# Mutations in an antibody Fv directed at ribosomal protein uS10

The target is the bacterial small ribosomal subunit protein uS10: MKLEIKIKSFDAYLVDEAAKKIVTLAKSEKAKVSGPIPLPTKKEIITILRSVHINKKSREQFESRTHKRLIVLQAVNATLVDKMKRLELPAGVQVNLKSVN

The starting Fv, with VH and VL each numbered sequentially: VH: QVQLVQSGAEVKKPGASVKVSCKAFGYNFLLGAIHWVRQAPGQGLEWVGWIVPGYDRTNYAQKFQGRVTMTRDTSISTAYMELSRLRSDDTAVYYCARTYGNLVYMDIWGQGTMVTVSS VL: DIQMTQSPSSVSASVGDRVTIACRASESIDEDLNWYQQRPGKAPQLLIYAADSLQSGVPSRFSGSGSGTDFTLTINSLQPEDFATYYCQQTEEQPLTFGGGTKLEIK

Co-folded model of the target and the binder:
């Protein structure tokens, strides 16, 4: 069984804390873990575009609005799924689970 | 019952600071987040920022960065918003509102705190 | 920032009328859209979350629809207590932003 887990929050620290909890639980249940993989944010995209094409004035800081991570779990069993549902994640973190074959 | 109770109205002069409190009742304060939203007289709603009390994490709208500080005291389930270097256009009703757990909607709002900034 | 544009800015209607309020996002926000009601002198109250989900205790005459950039709030049988200002709000990214509001007046 393969699960894709997408995590997002306005706060990078909370996203990373959620990712740590998920990875720790998955490893304790002997699942195969890939990630967490950072996904693009608006701040990171804007900074990259500006440094490629634009001079000093275009370097205005633009705080990131949303932080996203992807975790992929393989060899997931029913025990891990049940424990994942009960896992206490930081408030203000959205989590989406997708089952993949 | 779940509620948020805010401190009373404040009158301040330009250049001063104000600190508004928001006390939570009826839920686990550490499993929610507190947002601050203001409304100038006759105007719409403006998000100021939020705090996640369980992790003491804050995020502020860029407009307020450098002038706002959000804190909490977990022993009394209370969140605070302090706004410094007040200007007349900071005159507004300041609301606290919670989101609980991993939800993204503000289901409970405080009664609001009027902050008036005048000479 | 994601800008939220509400229309109309005000509307007058009679009890029993059907009223529709529109909200448009400047970029896709999927279904991350909430609706709030604010009566004069009161704090806002949540009506609808996730575009179309009715909050507990909200009368069934309220409904929401839409996804992406275009959203609507509908009141199917307007009641006198529905005199209020209505705000949409996106939660896709910070800063969280609200529409400018729609003031509903009952004739």
């Amino acid at each position: 069984m393969k699960l894709e887990i997408k995590i997002k929050s306005f706060d990078a620290y909370l996203v990373d804390e959620a990712a740590k909890k998920i990875v720790t639980l998955a490893k304790s249940e002997k699942a195969k873990v890939s990630g967490p993989i950072p996904l693009p944010t608006k701040k990171e995209i804007i900074t990259i575009l500006r440094s490629v094409h634009i001079n000093k004035k275009s370097r205005e800081q633009f705080e990131s609005r949303t932080h996203k991570r992807l975790i992929v779990l393989q060899a997931v069993n029913a025990t891990l799924v049940d424990k994942m549902k009960r896992l206490e994640l930081p408030a203000g973190v959205q989590v989406n689970l997708k089952s993949v074959n | 019952q779940v509620q948020l109770v805010q401190s009373g109205a404040e009158v301040k002069k330009p250049g001063a600071s104000v600190k508004v409190s928001c006390k939570a009742f009826g839920y686990n304060f550490l499993l929610g987040a507190i947002h601050w939203v203001r409304q100038a007289p006759g105007q719409g709603l403006e998000w100021v920022g939020w705090i996640v009390p369980g992790y003491d994490r804050t995020n502020y709208a860029q407009k307020f960065q450098g002038r706002v500080t959000m804190t909490r005291d977990t022993s009394i389930s209370t969140a605070y918003m302090e706004l410094s270097r007040l200007r007349s256009d900071d005159t507004a009703v300041y609301y606290c509102a919670r989101t609980y757990g991993n939800l993204v909607y503000m289901d409970i709002w405080g009664q609001g705190t009027m902050v008036t900034v005048s000479s | 920032d994601i800008q939220m544009t509400q229309s109309p800015s005000s509307v007058s209607a009679s009890v029993g009328d059907r009223v529709t309020i529109a909200c448009r996002a400047s970029e896709s926000i999927d279904e991350d859209l909430n609706w709030y009601q604010q009566r004069p002198g009161k704090a806002p109250q949540l009506l609808i979350y996730a575009a179309d989900s009715l909050q507990s205790g909200v009368p069934s005459r309220f409904s929401g629809s839409g996804s992406g950039t275009d959203f609507t709030l509908t009141i199917n049988s307007l009641q006198p207590e529905d005199f209020a200002t209505y705000y949409c709000q996106q939660t896709e990214e910070q800063p969280l932003t609200f529409g400018g509001g729609t003031k509903l007046e009952i004739k």

Nothing here is measured in a laboratory: the structures are computed, and each effect reflects how a prediction model rates the interface.

Step 1. VH Y55R replaces a CDR-H2 tyrosine that lies against target Y13, L14, E17 and P90 and hydrogen-bonds to target K21. The mutation is predicted to be deleterious, so the starting design remains the current lead. The model cannot place the variant reliably, but a flexible, charged chain probably covers this partly hydrophobic patch less well than a ring.

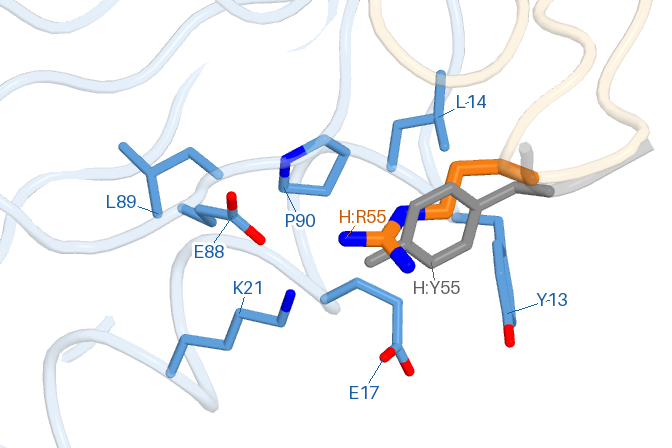
VH Y55R laid onto the earlier pose, with the old side chain gray, the new one orange, and target residues including Y13, L14, K21 and P90 blue. The close-ups each come from a single predicted structure, whose polar contacts are dashed; a bond that most other predictions lack is treated as absent in the text.

Step 2. VL E93Y changes a CDR-L3 glutamate that only grazes target F10, K42, R65 and T66. The predicted effect is neutral, and glutamate stays. Tyrosine rests against target K42 and the VL Q94 backbone gains a hydrogen bond to target S64, apparently without net benefit.

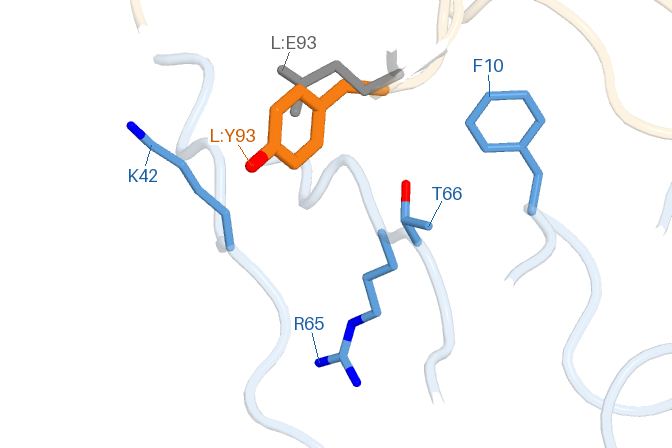
VL E93Y beside target F10, K42, R65 and T66.

Step 3. VL L96P alters a CDR-L3 leucine in contact with target F10. The calculation strongly favors it, and the variant becomes the current lead. Proline keeps that contact, and framework residue VH W47 now reaches F10 too. A hydrogen bond to target T66 passes from the VL E92 backbone to VL E93, while VH Y55 leaves target E17. The compact, rigid proline may let F10 settle better between the two domains.

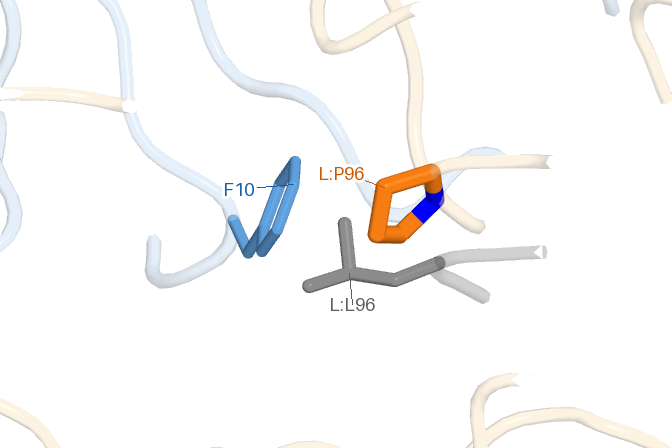
VL L96P beside target F10.

Step 4. VH N102W replaces a CDR-H3 asparagine that hydrogen-bonds to the backbone of target P90 and V93. It is predicted to be strongly deleterious and is dropped. No dependable complex emerges; the bulky indole presumably cannot reproduce the small amide's bonds to this loop.

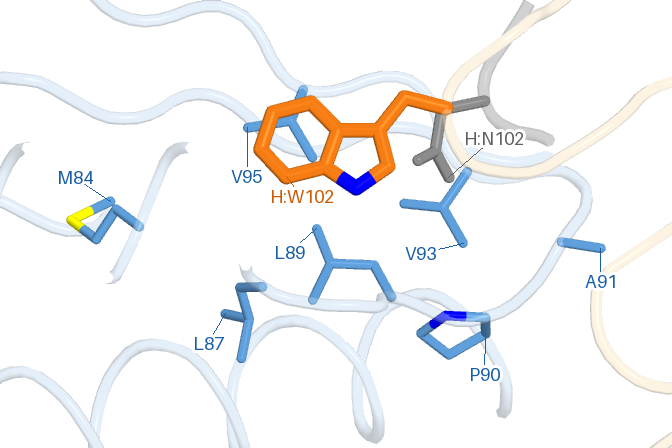
VH N102W with target L89, P90, A91 and V93.

Step 5. VH Y55V exchanges the ring lying on target Y13, L14 and P90 for a short branched side chain. The calculation disfavors the exchange, and tyrosine is retained. Valine only brushes L14, which gains contact with VH W50 but loses VH V52 and R57. Hydrophobicity without the ring's reach seems insufficient.

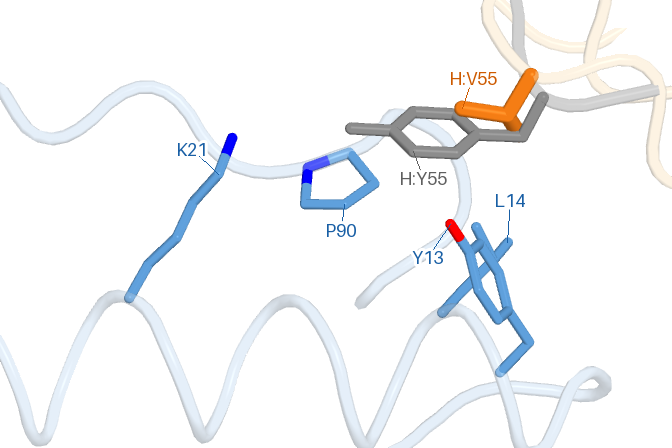
VH Y55V near target Y13, L14, K21 and P90.

Step 6. VH L31K puts a positive charge in CDR-H1, where leucine makes only glancing contact with target E88 and A91. The mutation is predicted to be beneficial and joins VL L96P in the current lead. Lysine forms a salt bridge with E88, the likely source of the gain, since no other contact is gained or lost.

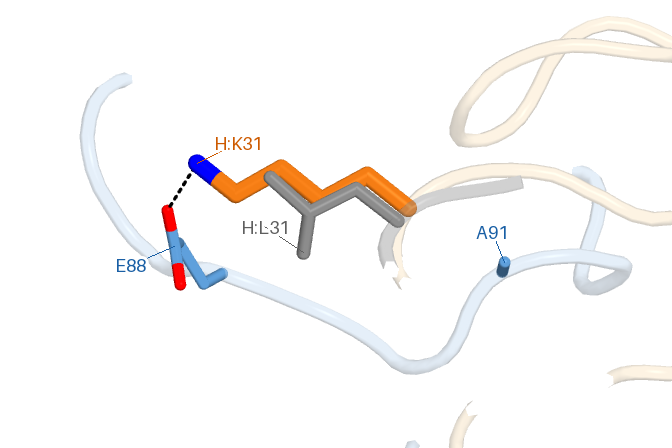
VH L31K beside target E88 and A91.

Step 7. VH V52N introduces an amide at a CDR-H2 valine nestled against target L14 and A91. It is disfavored by the calculation and set aside. Asparagine still touches L14 and hydrogen-bonds to the A91 backbone, and VH W50 and Y55 gain contacts, although VL E93 loses the salt bridge it makes to target K68 in the current lead. Burying a polar group may cost more than the added contacts repay.

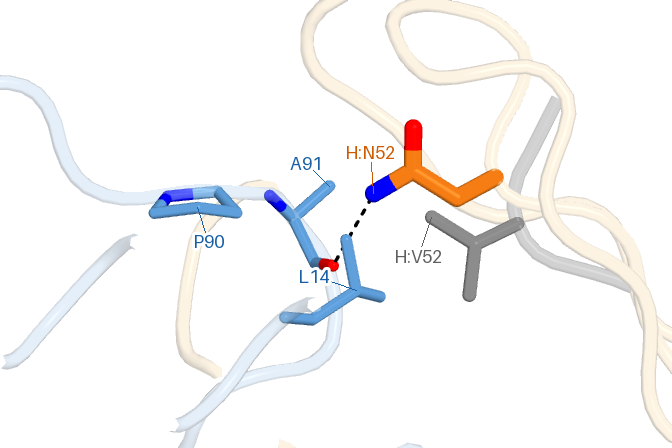
VH V52N with target L14, P90 and A91.

Step 8. VL P96L restores leucine where proline meets target F10. The reversal is predicted to be deleterious, so proline stays. Leucine also touches F10, but VH W47 no longer does, and CDR-L3 trades bonds to target T66 and K68 for contacts with R65 and the F10 backbone. This suggests that proline helps by organizing its surroundings.

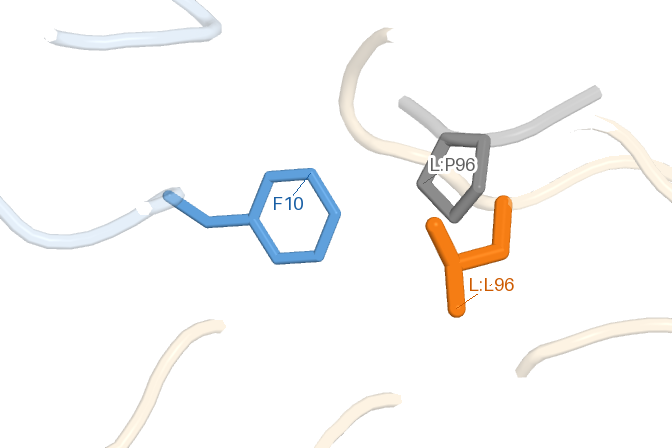
VL P96L beside target F10.

Step 9. VH V104F enlarges a CDR-H3 valine that leans on target Q94. The calculation is indifferent to the change, which is not carried forward. Phenylalanine spreads over target F10, G92, V93 and Q94; the contacts do not explain why this wider coverage brings no advantage.

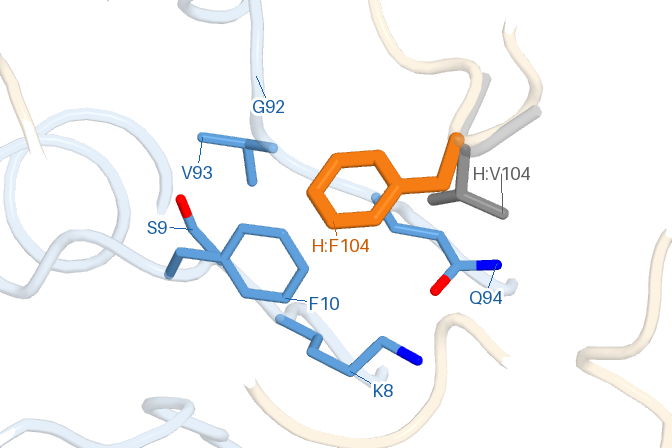
VH V104F among target F10, G92, V93 and Q94.

Step 10. VH R57G removes a CDR-H2 side chain that forms a salt bridge with target D11 and runs along target Y13 and L14. The variant is strongly disfavored, and the current lead stands. Its modelled placement is uncertain, but glycine can supply neither the charge nor the packing, and may also loosen the loop.

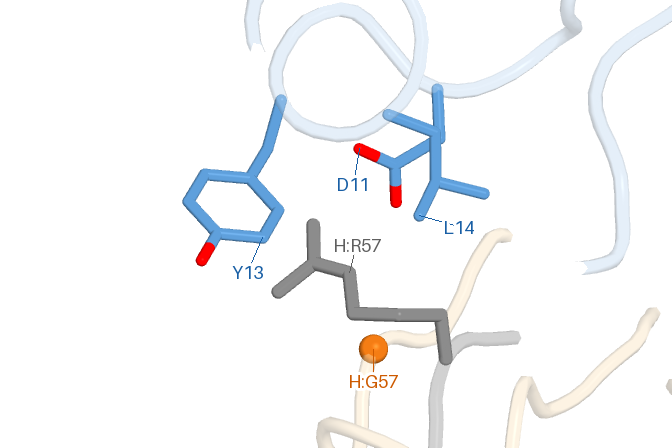
VH R57G with target D11, Y13 and L14.

Step 11. VH N102F substitutes a phenyl ring for the amide bonded to the backbone of target P90 and V93. The predicted effect is strongly deleterious, and asparagine is kept. Phenylalanine touches target L89 but makes neither hydrogen bond, while VL E27 loses its packing against target K42 and VL E93 its bridge to K68. Together with step 4, this points to a need for a small polar side chain.

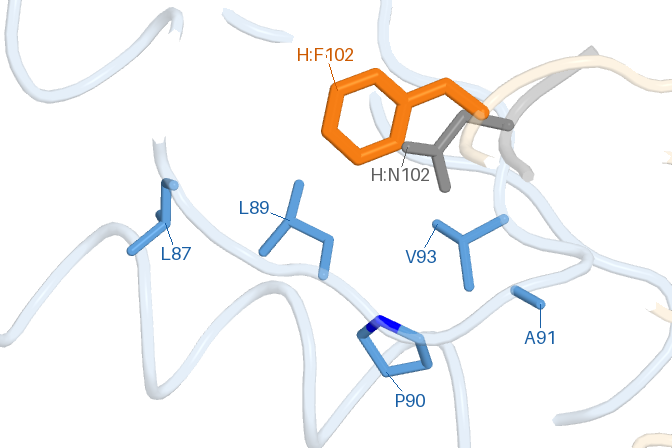
VH N102F near target L89, P90, A91 and V93.

Step 12. VL P95L changes a CDR-L3 proline that has only marginal contact with target E44. The calculation strongly disfavors it, leaving the current lead unchanged. Leucine reaches target F10 and VH Y55 gains a hydrogen bond to target K21, but VH W47 loses F10 and VL E27 no longer lies against target K42. The proline probably matters for the loop shape it holds.

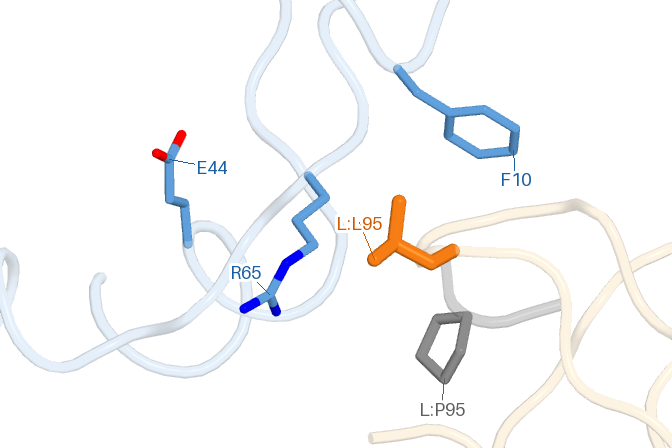
VL P95L with target F10, E44 and R65.

Step 13. VH R57W places an indole where arginine pairs with target D11 and contacts Y13 and L14. It is predicted to be strongly deleterious and is discarded. The model finds no convincing arrangement of the complex, and the result suggests that bulk cannot stand in for the charge pair.

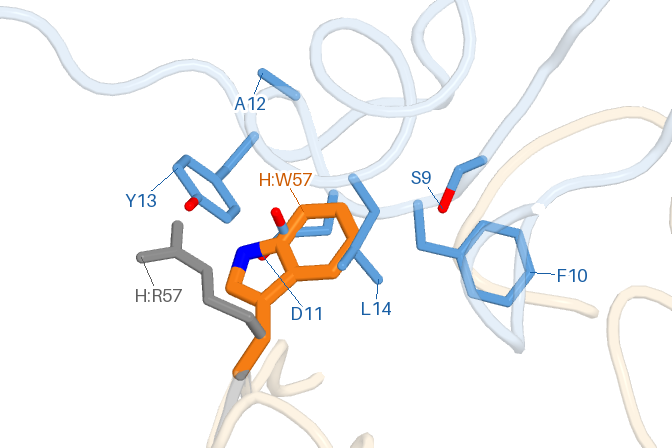
VH R57W laid onto the earlier pose, near target F10, D11, Y13 and L14.

Step 14. VH R57A trims the same arginine, the partner of target D11, Y13 and L14, to a methyl group. This too is strongly disfavored, and arginine remains. Again the complex cannot be modelled with confidence. Since alanine lacks glycine's flexibility, loss of the arginine side chain is the simplest explanation for all three results.

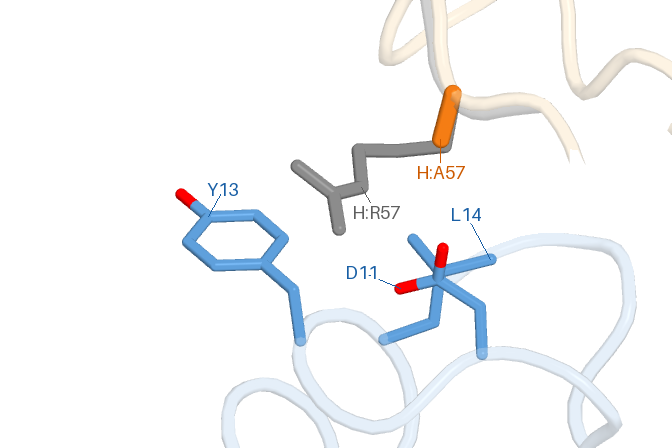
VH R57A laid onto the earlier pose, beside target D11, Y13 and L14.

Step 15. VL E93W replaces the CDR-L3 glutamate that now forms a salt bridge with target K68. The mutation is predicted to be deleterious and is not kept. Tryptophan contacts target T41, K42, T66 and K68 but gives up the charge pair. Tyrosine may have been tolerated in step 2 because that earlier design had no such bridge to lose.

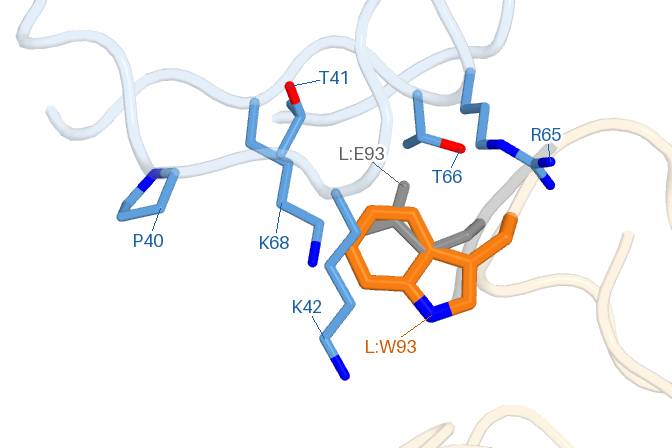
VL E93W among target T41, K42, T66 and K68.

Step 16. VL Q94L alters a CDR-L3 glutamine that touches target F10 and R65 and hydrogen-bonds to target S64 and, through its backbone, T66. The calculation disfavors leucine, so glutamine stays. Only the F10 contact survives at this position; VH W47 also loses target F10, and VL E93 its bridge to K68. The hydrogen bonds likely help position the whole loop.

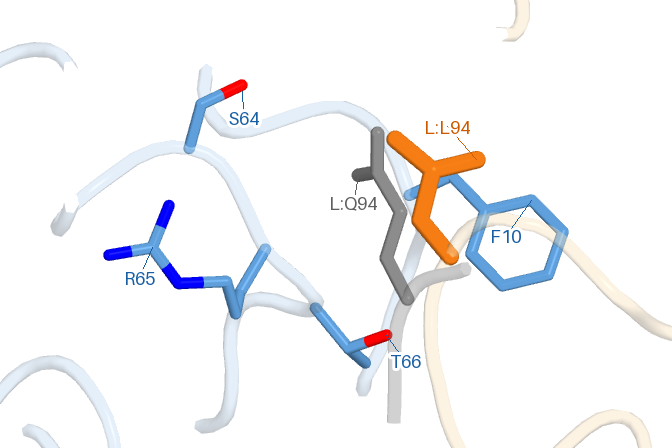
VL Q94L with target F10, S64, R65 and T66.

Step 17. VH V52I adds one carbon to the CDR-H2 valine seated against target L14 and A91. The predicted effect is deleterious, and valine is retained. Isoleucine touches the same residues, so the contacts offer no explanation, though the site may be too tight for it.

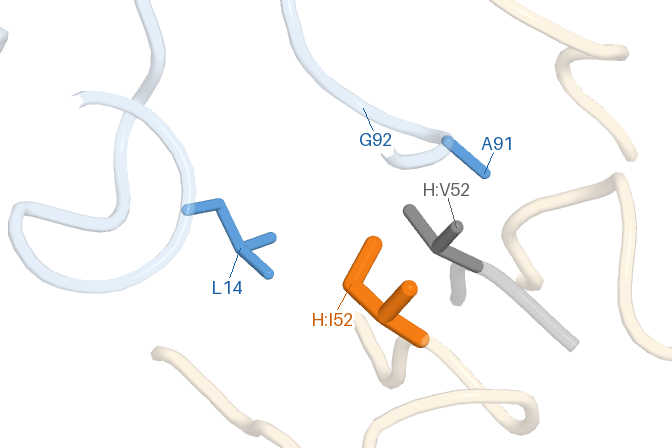
VH V52I beside target L14, A91 and G92.

The best-ranked design of the series carries VH L31K/VL L96P. It is strongly favored over the start, and its interface is predicted with moderate confidence. Its sequence is: VH: QVQLVQSGAEVKKPGASVKVSCKAFGYNFLKGAIHWVRQAPGQGLEWVGWIVPGYDRTNYAQKFQGRVTMTRDTSISTAYMELSRLRSDDTAVYYCARTYGNLVYMDIWGQGTMVTVSS VL: DIQMTQSPSSVSASVGDRVTIACRASESIDEDLNWYQQRPGKAPQLLIYAADSLQSGVPSRFSGSGSGTDFTLTINSLQPEDFATYYCQQTEEQPPTFGGGTKLEIK

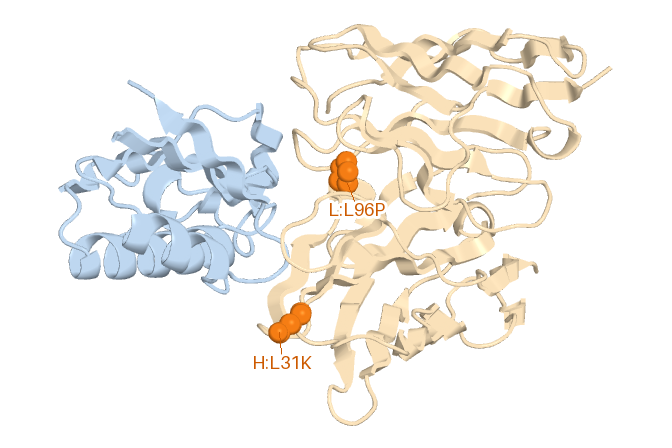
The final complex, with the target pale blue, the binder pale orange and the side chains of VH K31 and VL P96 as orange spheres.

Against uS10, the predictions favor a binder that surrounds target F10 with VH W47 and W50 and VL Q94 and P96, with prolines at both VL 95 and 96 probably setting the shape of CDR-L3. Around target D11, Y13 and L14, they favor arginine at VH 57, a tyrosine ring at VH 55 and a small hydrophobic valine at VH 52. The target loop from P90 to V93 is best met by hydrogen bonds to its backbone, from VH G101 and the amide of VH N102. Complementary charges complete the modelled interface: lysine at VH 31 for target E88, and acidic VL E27, D32, E92 and E93 for target K8, K42 and K68.

The predictions argue against removing the VH 57 arginine, placing aromatic rings at VH 102, exchanging either CDR-L3 proline for leucine, or trading established polar bonds at VL 93 and 94 for hydrophobic contact. Extra contact alone, as at VH 104, brings no predicted gain.